# Stepwise substitution of a nanobody against an Alkalispirochaeta T3SS domain protein

The target is an Alkalispirochaeta protein annotated as containing an inner membrane component domain of the type III secretion system (T3SS). The sequence used may represent a single domain of it. The site considered here consists mainly of β-strand residues, with a few from loops. The binder is a 114-residue nanobody (VHH) with three complementarity-determining regions (CDRs).

Target sequence: MDPSWKVCPVCIAPVVGWLVWQKNGIPRQVFTLHEGRSVIGCGADCEVRLRGEGVARQHAQIVFSGSTARITKLSESAALTVNFEETASAPLIDGDLLKIGEEDFKFKCL

Starting binder sequence: QVQLVETGGGLVQPGGSLRLSCTASGFTFSKRVLTWYRQAPGKQRELVAVIFLKASDPNYTDSVRGRFTISRDNTKNMVYLQMNSLKPEDTAVYYCNVVNNDSWGQGTQVTVSS

Co-folded model of the target and the binder:
């Protein structure tokens, strides 16, 4: 049993996806995504806390609804690219490539 | 308590093969993402391979892609790393882990030397 799950009541939602952080095409770290809303940013209250150039405090959110997921910017100045296209919001499917600020990720889901 | 036990390391010549095994307990194995990391002398631990719940969708660091294969056996709570065409730069202590766990096993030493 993972003790960190028992001490984090806001993390009781089921894990339904992951972000694979990549640097120069090399996977460096994997972040968990939970059902419902996961806020991504450098702020201490973000569910996915990133440290990188150009990451806003509340940069983006990923919302899972049933079997679908959508990423949306939370700041007008926040940079977000999905599959090499800059966007404010996009649906996500397994394997999609994201740029959040200056950091690269691969989206994975069930 | 998460427990991770790595085995299968050893001394091998360049071009050789090894298969690492990891027994994992203390969590629901089939619902977690498994990883292999390695740490060479004087370097930081680095991610080598990731296997998601669908075993057909692994991810690898560039330097091992095409040579290493991660796999899992959910009935035995085992994760494996098949290492082929080994090179001296693959020399490291290898560790398995589960995503979102900050504890490590003792690892297994892989040494590739002529």
């Amino acid at each position: 049993m993972d003790p960190s799950w028992k001490v984090c009541p806001v993390c009781i939602a089921p894990v339904v996806g992951w972000l694979v952080w990549q640097k120069n095409g090399i996977p460096r770290q994997v972040f968990t995504l939970h059902e419902g809303r996961s806020v991504i940013g450098c702020g201490a209250d973000c569910e996915v806390r990133l440290r990188g150039e150009g990451v806003a405090r509340q940069h983006a959110q990923i919302v899972f609804s049933g079997s679908t997921a959508r990423i949306t910017k939370l700041s007008e100045s926040a940079a977000l690219t999905v599959n090499f296209e800059e966007t404010a919001s996009a649906p996500l499917i397994d394997g999609d490539l994201l740029k959040i600020g200056e950091e690269d990720f691969k989206f994975k889901c069930l | 308590q998460v427990q991770l036990v790595e085995t299968g390391g050893g001394l091998v010549q360049p071009g050789g093969s090894l298969r690492l095994s990891c027994t994992a307990s203390g969590f629901t194995f089939s619902k977690r993402v498994l990883t292999w990391y390695r740490q060479a002398p004087g370097k930081q631990r680095e991610l080598v391979a990731v296997i998601f719940l669908k075993a057909s969708d692994p991810n690898y660091t560039d330097s091992v892609r095409g040579r290493f294969t991660i796999s899992r056996d959910n009935t035995k709570n085992m994760v494996y790393l098949q290492m082929n065409s080994l090179k001296p730069e693959d020399t490291a202590v290898y560790y398995c882990n589960v995503v979102n766990n900050d504890s490590w096993g003792q690892g297994t030493q892989v040494t590739v030397s002529s």

All structures and effects described here come from computation, and none from experiment. Residues are numbered sequentially along each chain, without an antibody numbering scheme. Each step makes one substitution in the best design so far, beginning with the starting design, which cannot be placed on the target with confidence.

## 1. Val33→Phe

Binder Val33, in CDR1, has no assignable contacts in the starting design and is replaced by a much larger aromatic residue. Relative to that design, Val33→Phe is predicted to weaken association with the target.

The variant also lacks a reliable pose, so the result cannot be traced to a particular clash. Valine is retained.

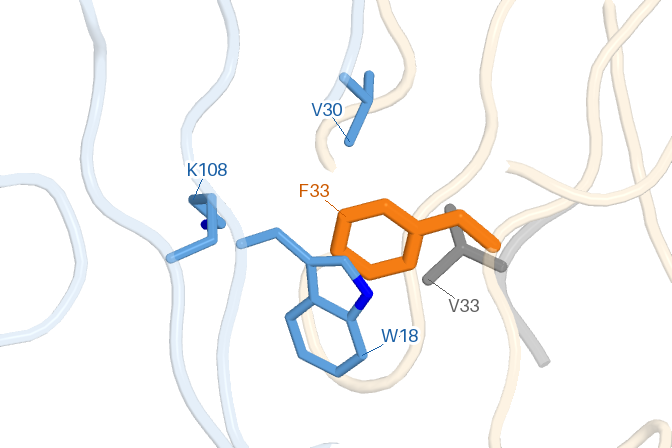
Val33→Phe with target Trp18, Val30 and Lys108; in all close-ups the old side chain is gray, the new one orange and the target's residues blue. Dashes in these pictures mark polar contacts in a single prediction; the text follows the consensus of the predictions, so the two can differ.

## 2. Arg32→Tyr

Binder Arg32, also in CDR1, has no established partner, and tyrosine trades its positive charge for a neutral ring. The Arg32→Tyr variant is compared with the best design so far, and its predicted binding is judged worse.

Its placement remains uncertain, and no contacts are available to explain the decline. Arginine stays.

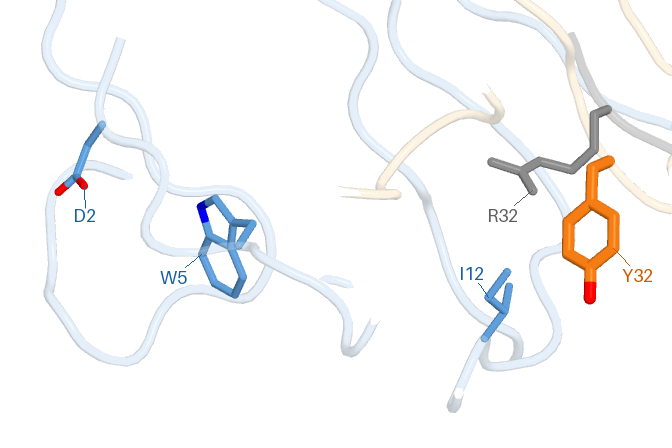
Arg32→Tyr with target Asp2, Trp5 and Ile12.

## 3. Asn59→Tyr

Binder Asn59 is a small polar residue in CDR2 whose contacts are undefined at this stage. In the Asn59→Tyr variant, modelled recognition of the target is poorer.

Tyrosine offers more surface for packing, but no dependable interface forms around it. The substitution is dropped.

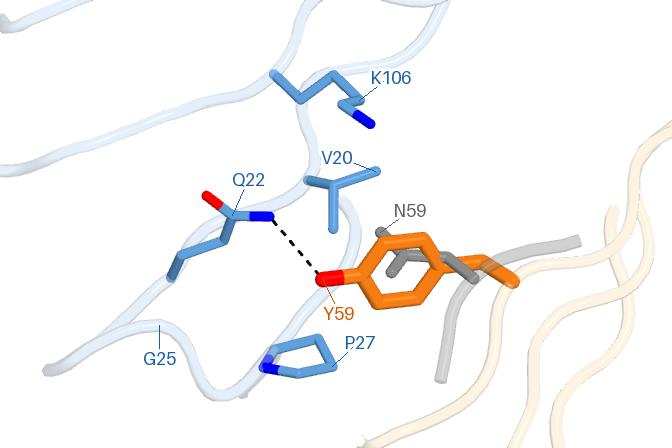
Asn59→Tyr with target Val20, Gln22, Gly25, Pro27 and Lys106.

## 4. Lys54→His

Binder Lys54, in CDR2, has no known contacts, and histidine makes the side chain shorter and largely uncharged. After Lys54→His, the binder is predicted to bind more loosely.

With neither design confidently docked, the effects of reach and charge cannot be separated. Lysine is kept.

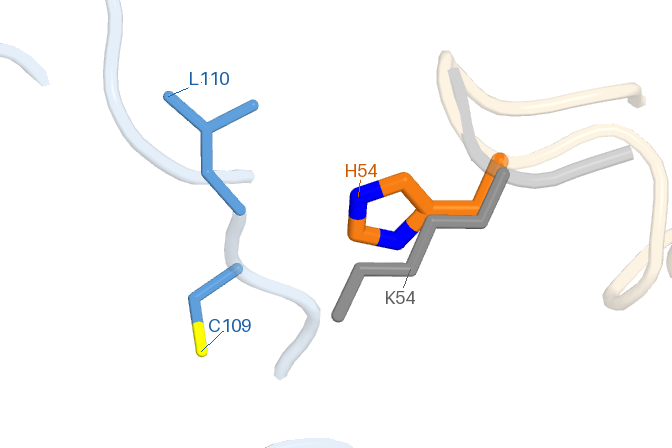
Lys54→His with target Cys109 and Leu110.

## 5. Phe52→Glu

Binder Phe52 is an aromatic residue in CDR2, with no contacts that can be assigned in the starting design. The prediction for Phe52→Glu is that it reduces binding.

The pose is still unresolved. Losing a hydrophobic ring may be costly, although no modelled contact establishes this. Phenylalanine remains.

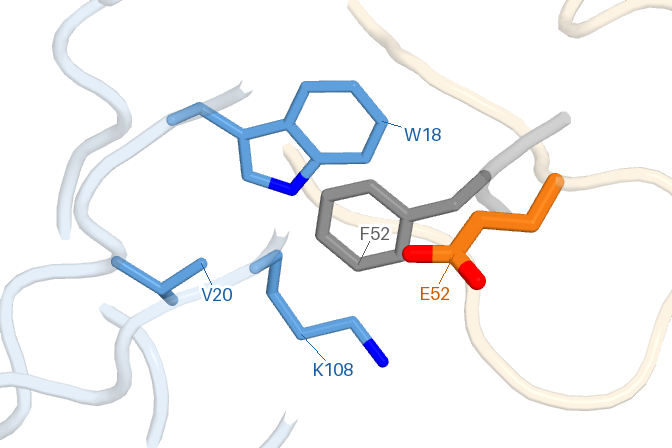
Phe52→Glu with target Trp18, Val20 and Lys108.

## 6. Asn101→Asp

Binder Asn101, in CDR3, has no identified partner, and aspartate adds a negative charge with little change in shape. Asn101→Asp is expected to lower affinity for the target.

The variant has no trustworthy placement, which leaves the cause unknown. It is not carried forward.

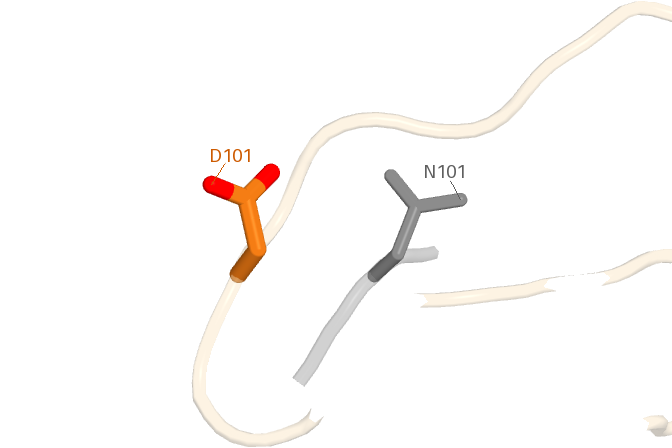
Asn101→Asp, with no target residue close enough to be drawn.

## 7. Leu53→Lys

Binder Leu53, a hydrophobic CDR2 residue without defined contacts, is exchanged for a flexible, charged one. Relative to the best design so far, Leu53→Lys weakens the computed association.

Again no binding arrangement is predicted with confidence, so there is no structural explanation. Leucine is retained.

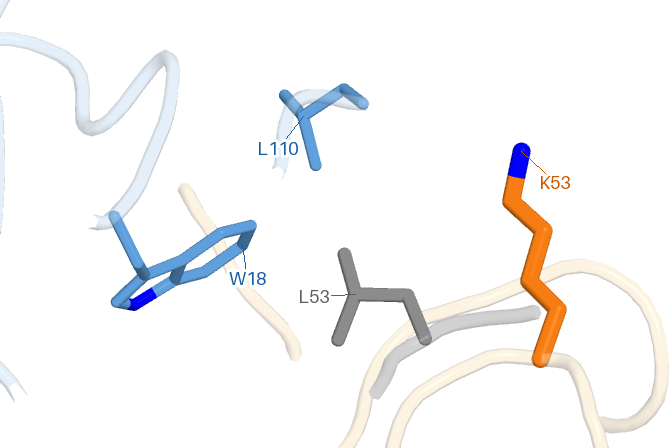
Leu53→Lys with target Trp18 and Leu110.

## 8. Phe52→Met

Binder Phe52, still without assigned partners, is now replaced by a residue that is hydrophobic but flexible. The predicted binding of the Phe52→Met variant is judged worse.

The pose stays uncertain. Since both glutamate and methionine fall short of phenylalanine, the flat, rigid ring may matter beyond its hydrophobicity. Phenylalanine is kept.

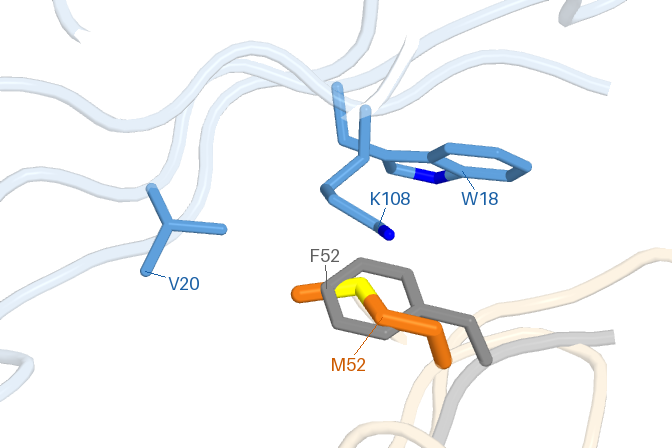
Phe52→Met with target Trp18, Val20 and Lys108.

## 9. Val33→Ile

Binder Val33, whose contacts remain undefined, is extended by one carbon while keeping its β-branch. In the Val33→Ile variant, recognition of the target is predicted to be poorer.

No reliable pose appears. Both larger residues tried here do worse than valine, which tentatively suggests limited room. The starting design remains the best so far.

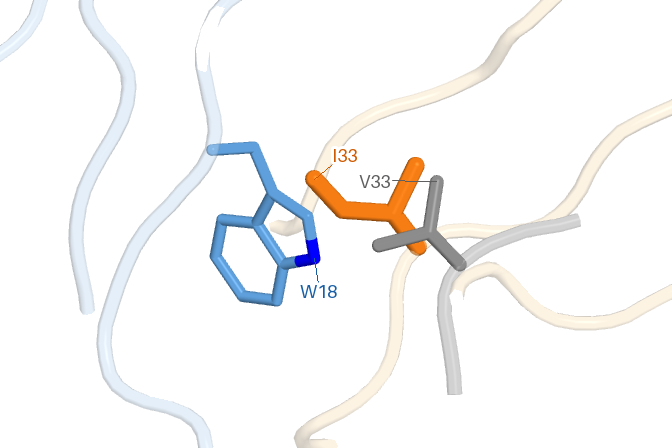
Val33→Ile with target Trp18.

## 10. Leu53→Pro

Binder Leu53, with no established contacts, is replaced by proline, whose side chain closes a ring onto the backbone. After Leu53→Pro, the model indicates that the binder likely binds more tightly.

The complex now has a confident pose, in which Pro53 packs against target Trp18 and Leu110. Proline may restrict CDR2 to a suitable shape while presenting a compact nonpolar surface to these two hydrophobic residues. Neither leucine nor lysine imposes that restraint. This variant becomes the best design so far.

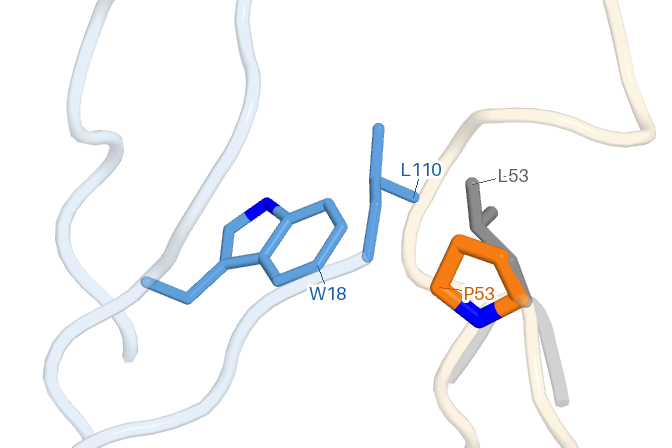
Leu53→Pro with target Trp18 and Leu110.

## 11. Val99→Asp

Binder Val99, in CDR3, packs against target Val30, and aspartate puts a charged group of similar size in its place. The prediction for Val99→Asp is that it enhances binding.

Asp99 forms a hydrogen bond to target Trp18 and packs against target Thr32, and the binder shifts on the site. Binder Asp57 gains a salt bridge with target Lys106, while binder Asn100 exchanges its hydrogen bond to target Thr32 for one to the backbone of target Val30. Packing is lost between binder Val50 and target Val30, and between binder Phe52 and target Trp18.

The indole NH of tryptophan can donate a hydrogen bond to a carboxylate, an interaction unavailable to valine. The new polar contacts together appear to outweigh the lost packing. Asp99 is carried forward with Pro53.

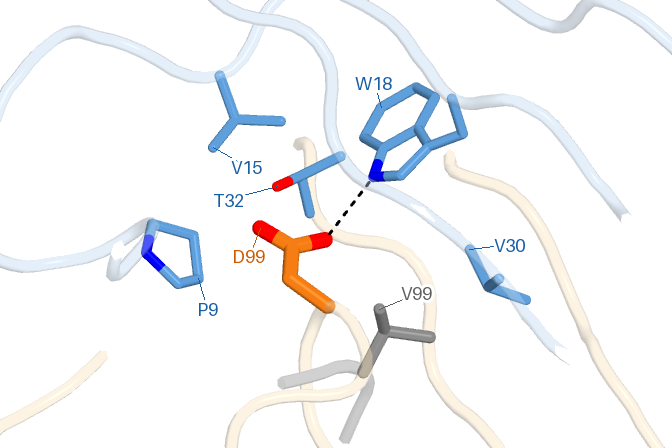
Val99→Asp with target Pro9, Val15, Trp18, Val30 and Thr32.

## 12. Arg32→Glu

In the current pose, binder Arg32 only grazes target Val15 and Trp18, and glutamate reverses its charge. Arg32→Glu is expected to lower affinity for the target sharply.

The confident pose is lost, an effect that such slight contacts do not explain. As tyrosine was also unfavorable here, arginine may contribute through its charge or by supporting the shape of the binder's loops. It is retained.

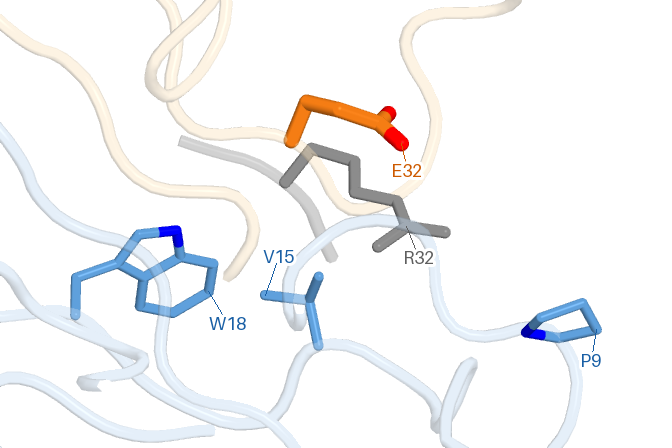
Arg32→Glu with target Pro9, Val15 and Trp18.

## 13. Pro53→Leu

Binder Pro53 rests against target Trp18 and Leu110. This step restores the original leucine while leaving Asp99 in place. Relative to the best design so far, Pro53→Leu greatly weakens the predicted association.

The binder can no longer be placed reliably, so Asp99 does not sustain the pose without the proline. Leucine is also hydrophobic, which points to the compact shape or backbone restraint of proline as the useful property. Pro53 stays.

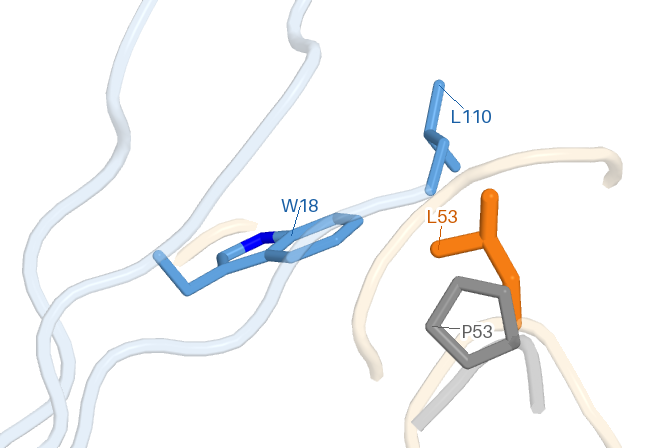
Pro53→Leu with target Trp18 and Leu110.

## 14. Asp99→Ser

Binder Asp99 hydrogen-bonds to target Trp18 and packs against target Thr32. Serine is also polar, but shorter and neutral. The Asp99→Ser variant is judged far worse in predicted binding.

No dependable pose remains. Valine supported a pose without this hydrogen bond, so loss of the bond is unlikely to be the whole reason. Serine may be too small either to pack as valine does or to reach the indole as aspartate does. Aspartate is kept.

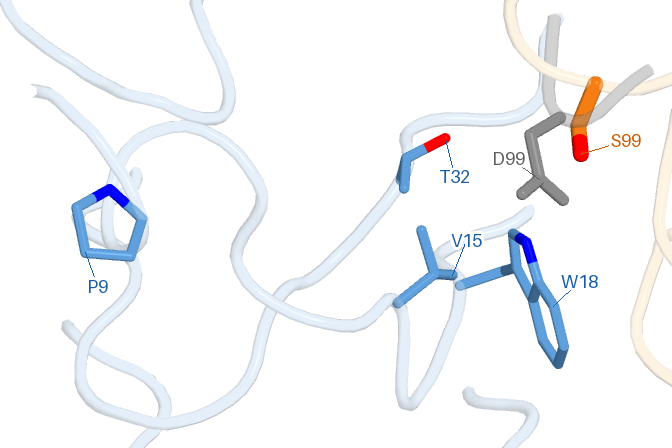
Asp99→Ser with target Pro9, Val15, Trp18 and Thr32.

## 15. Asn100→Tyr

Binder Asn100, in CDR3, packs against target Val30 and hydrogen-bonds to its backbone. In the Asn100→Tyr variant, modelled recognition of the target is much poorer.

The pose becomes uncertain. A short amide is well suited to bonding with a strand backbone at close range, whereas the tyrosine hydroxyl sits at the far end of a bulky ring and probably cannot take its place. Asparagine remains.

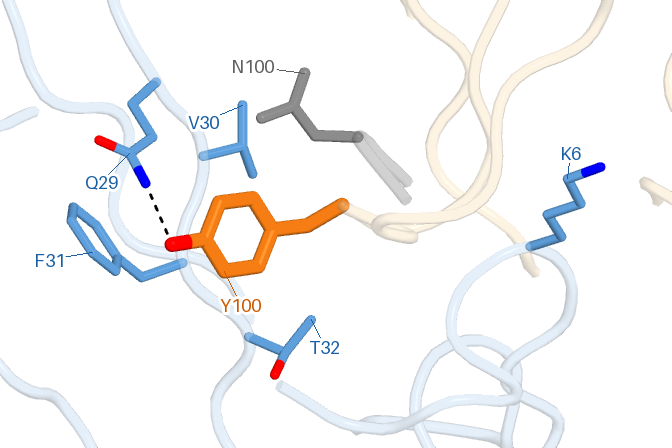
Asn100→Tyr with target Lys6, Gln29, Val30, Phe31 and Thr32.

## 16. Asn100→Phe

Binder Asn100, with the same contacts to target Val30, is now replaced by a ring that has no polar group. The prediction for Asn100→Phe is a large reduction in binding.

This variant also loses the confident pose. The similar results for both aromatic residues suggest that the tyrosine hydroxyl is not the difficulty. Ring bulk, loss of the amide or both are more plausible causes, and asparagine is again retained.

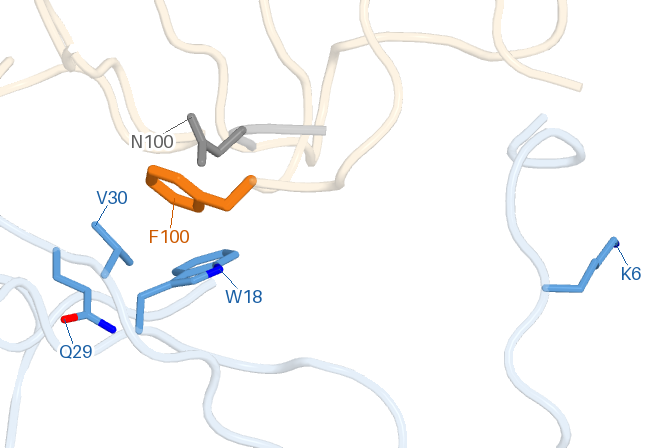
Asn100→Phe with target Lys6, Trp18, Gln29 and Val30.

## 17. Val33→Ala

Binder Val33 packs against target Trp18, and alanine trims its side chain to one methyl group. Val33→Ala is expected to raise affinity for the target substantially.

Ala33 still contacts Trp18, and two interactions lost in step 11 return: binder Val50 packs against target Val30, and binder Phe52 against target Trp18. The smaller side chain probably lets its neighbors settle closer to the target. This agrees with the poorer results for phenylalanine and isoleucine, although those were obtained without a reliable pose. Ala33 is carried forward.

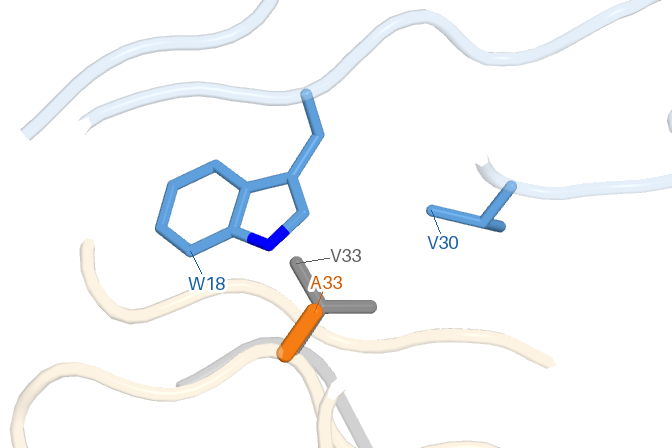
Val33→Ala with target Trp18 and Val30.

## The final design and what the target favors

The best design overall is Val33→Ala/Leu53→Pro/Val99→Asp. It has a confidently modelled interface and is predicted to bind far better than the starting design.

Final binder sequence: QVQLVETGGGLVQPGGSLRLSCTASGFTFSKRALTWYRQAPGKQRELVAVIFPKASDPNYTDSVRGRFTISRDNTKNMVYLQMNSLKPEDTAVYYCNVDNNDSWGQGTQVTVSS

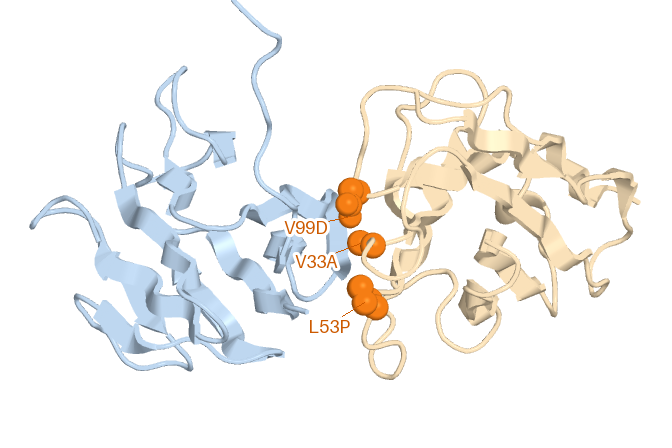
The final complex, with the target in pale blue, the binder in pale orange and the side chains that differ from the start as orange spheres.

The predictions favor a binder that fits closely around target Trp18 using all three CDRs. This calls for a small side chain at binder position 33, an aromatic ring at 52, proline at 53 and aspartate at 99 to accept a hydrogen bond. Phe52 also packs against target Val20 and Lys108, and Pro53 against target Leu110. At target Val30, the model favors nonpolar packing from binder Val50 and a backbone hydrogen bond from the short amide of binder Asn100.

Further contacts surround this core. Binder Asp57 forms salt bridges with target Lys106 and Lys108, suggesting that an acidic residue suits that position. Binder Lys31 packs against target Leu110, and binder Lys54 hydrogen-bonds to its backbone. Binder Asn59 touches target Pro27, while in the binder framework Leu47 lies against target Pro27, Arg28 and Gln29, and Asp62 against target Ile26. The individual contributions of these contacts are not established.

The predictions argue most strongly against leucine at binder position 53, serine at 99, aromatic residues at 100 and glutamate at 32, each of which abolishes a confident pose. More tentatively, because the comparisons involve uncertain poses, they disfavor side chains larger than valine at 33, loss of the ring at 52, tyrosine at 32 or 59, lysine at 53, histidine at 54 and aspartate at 101.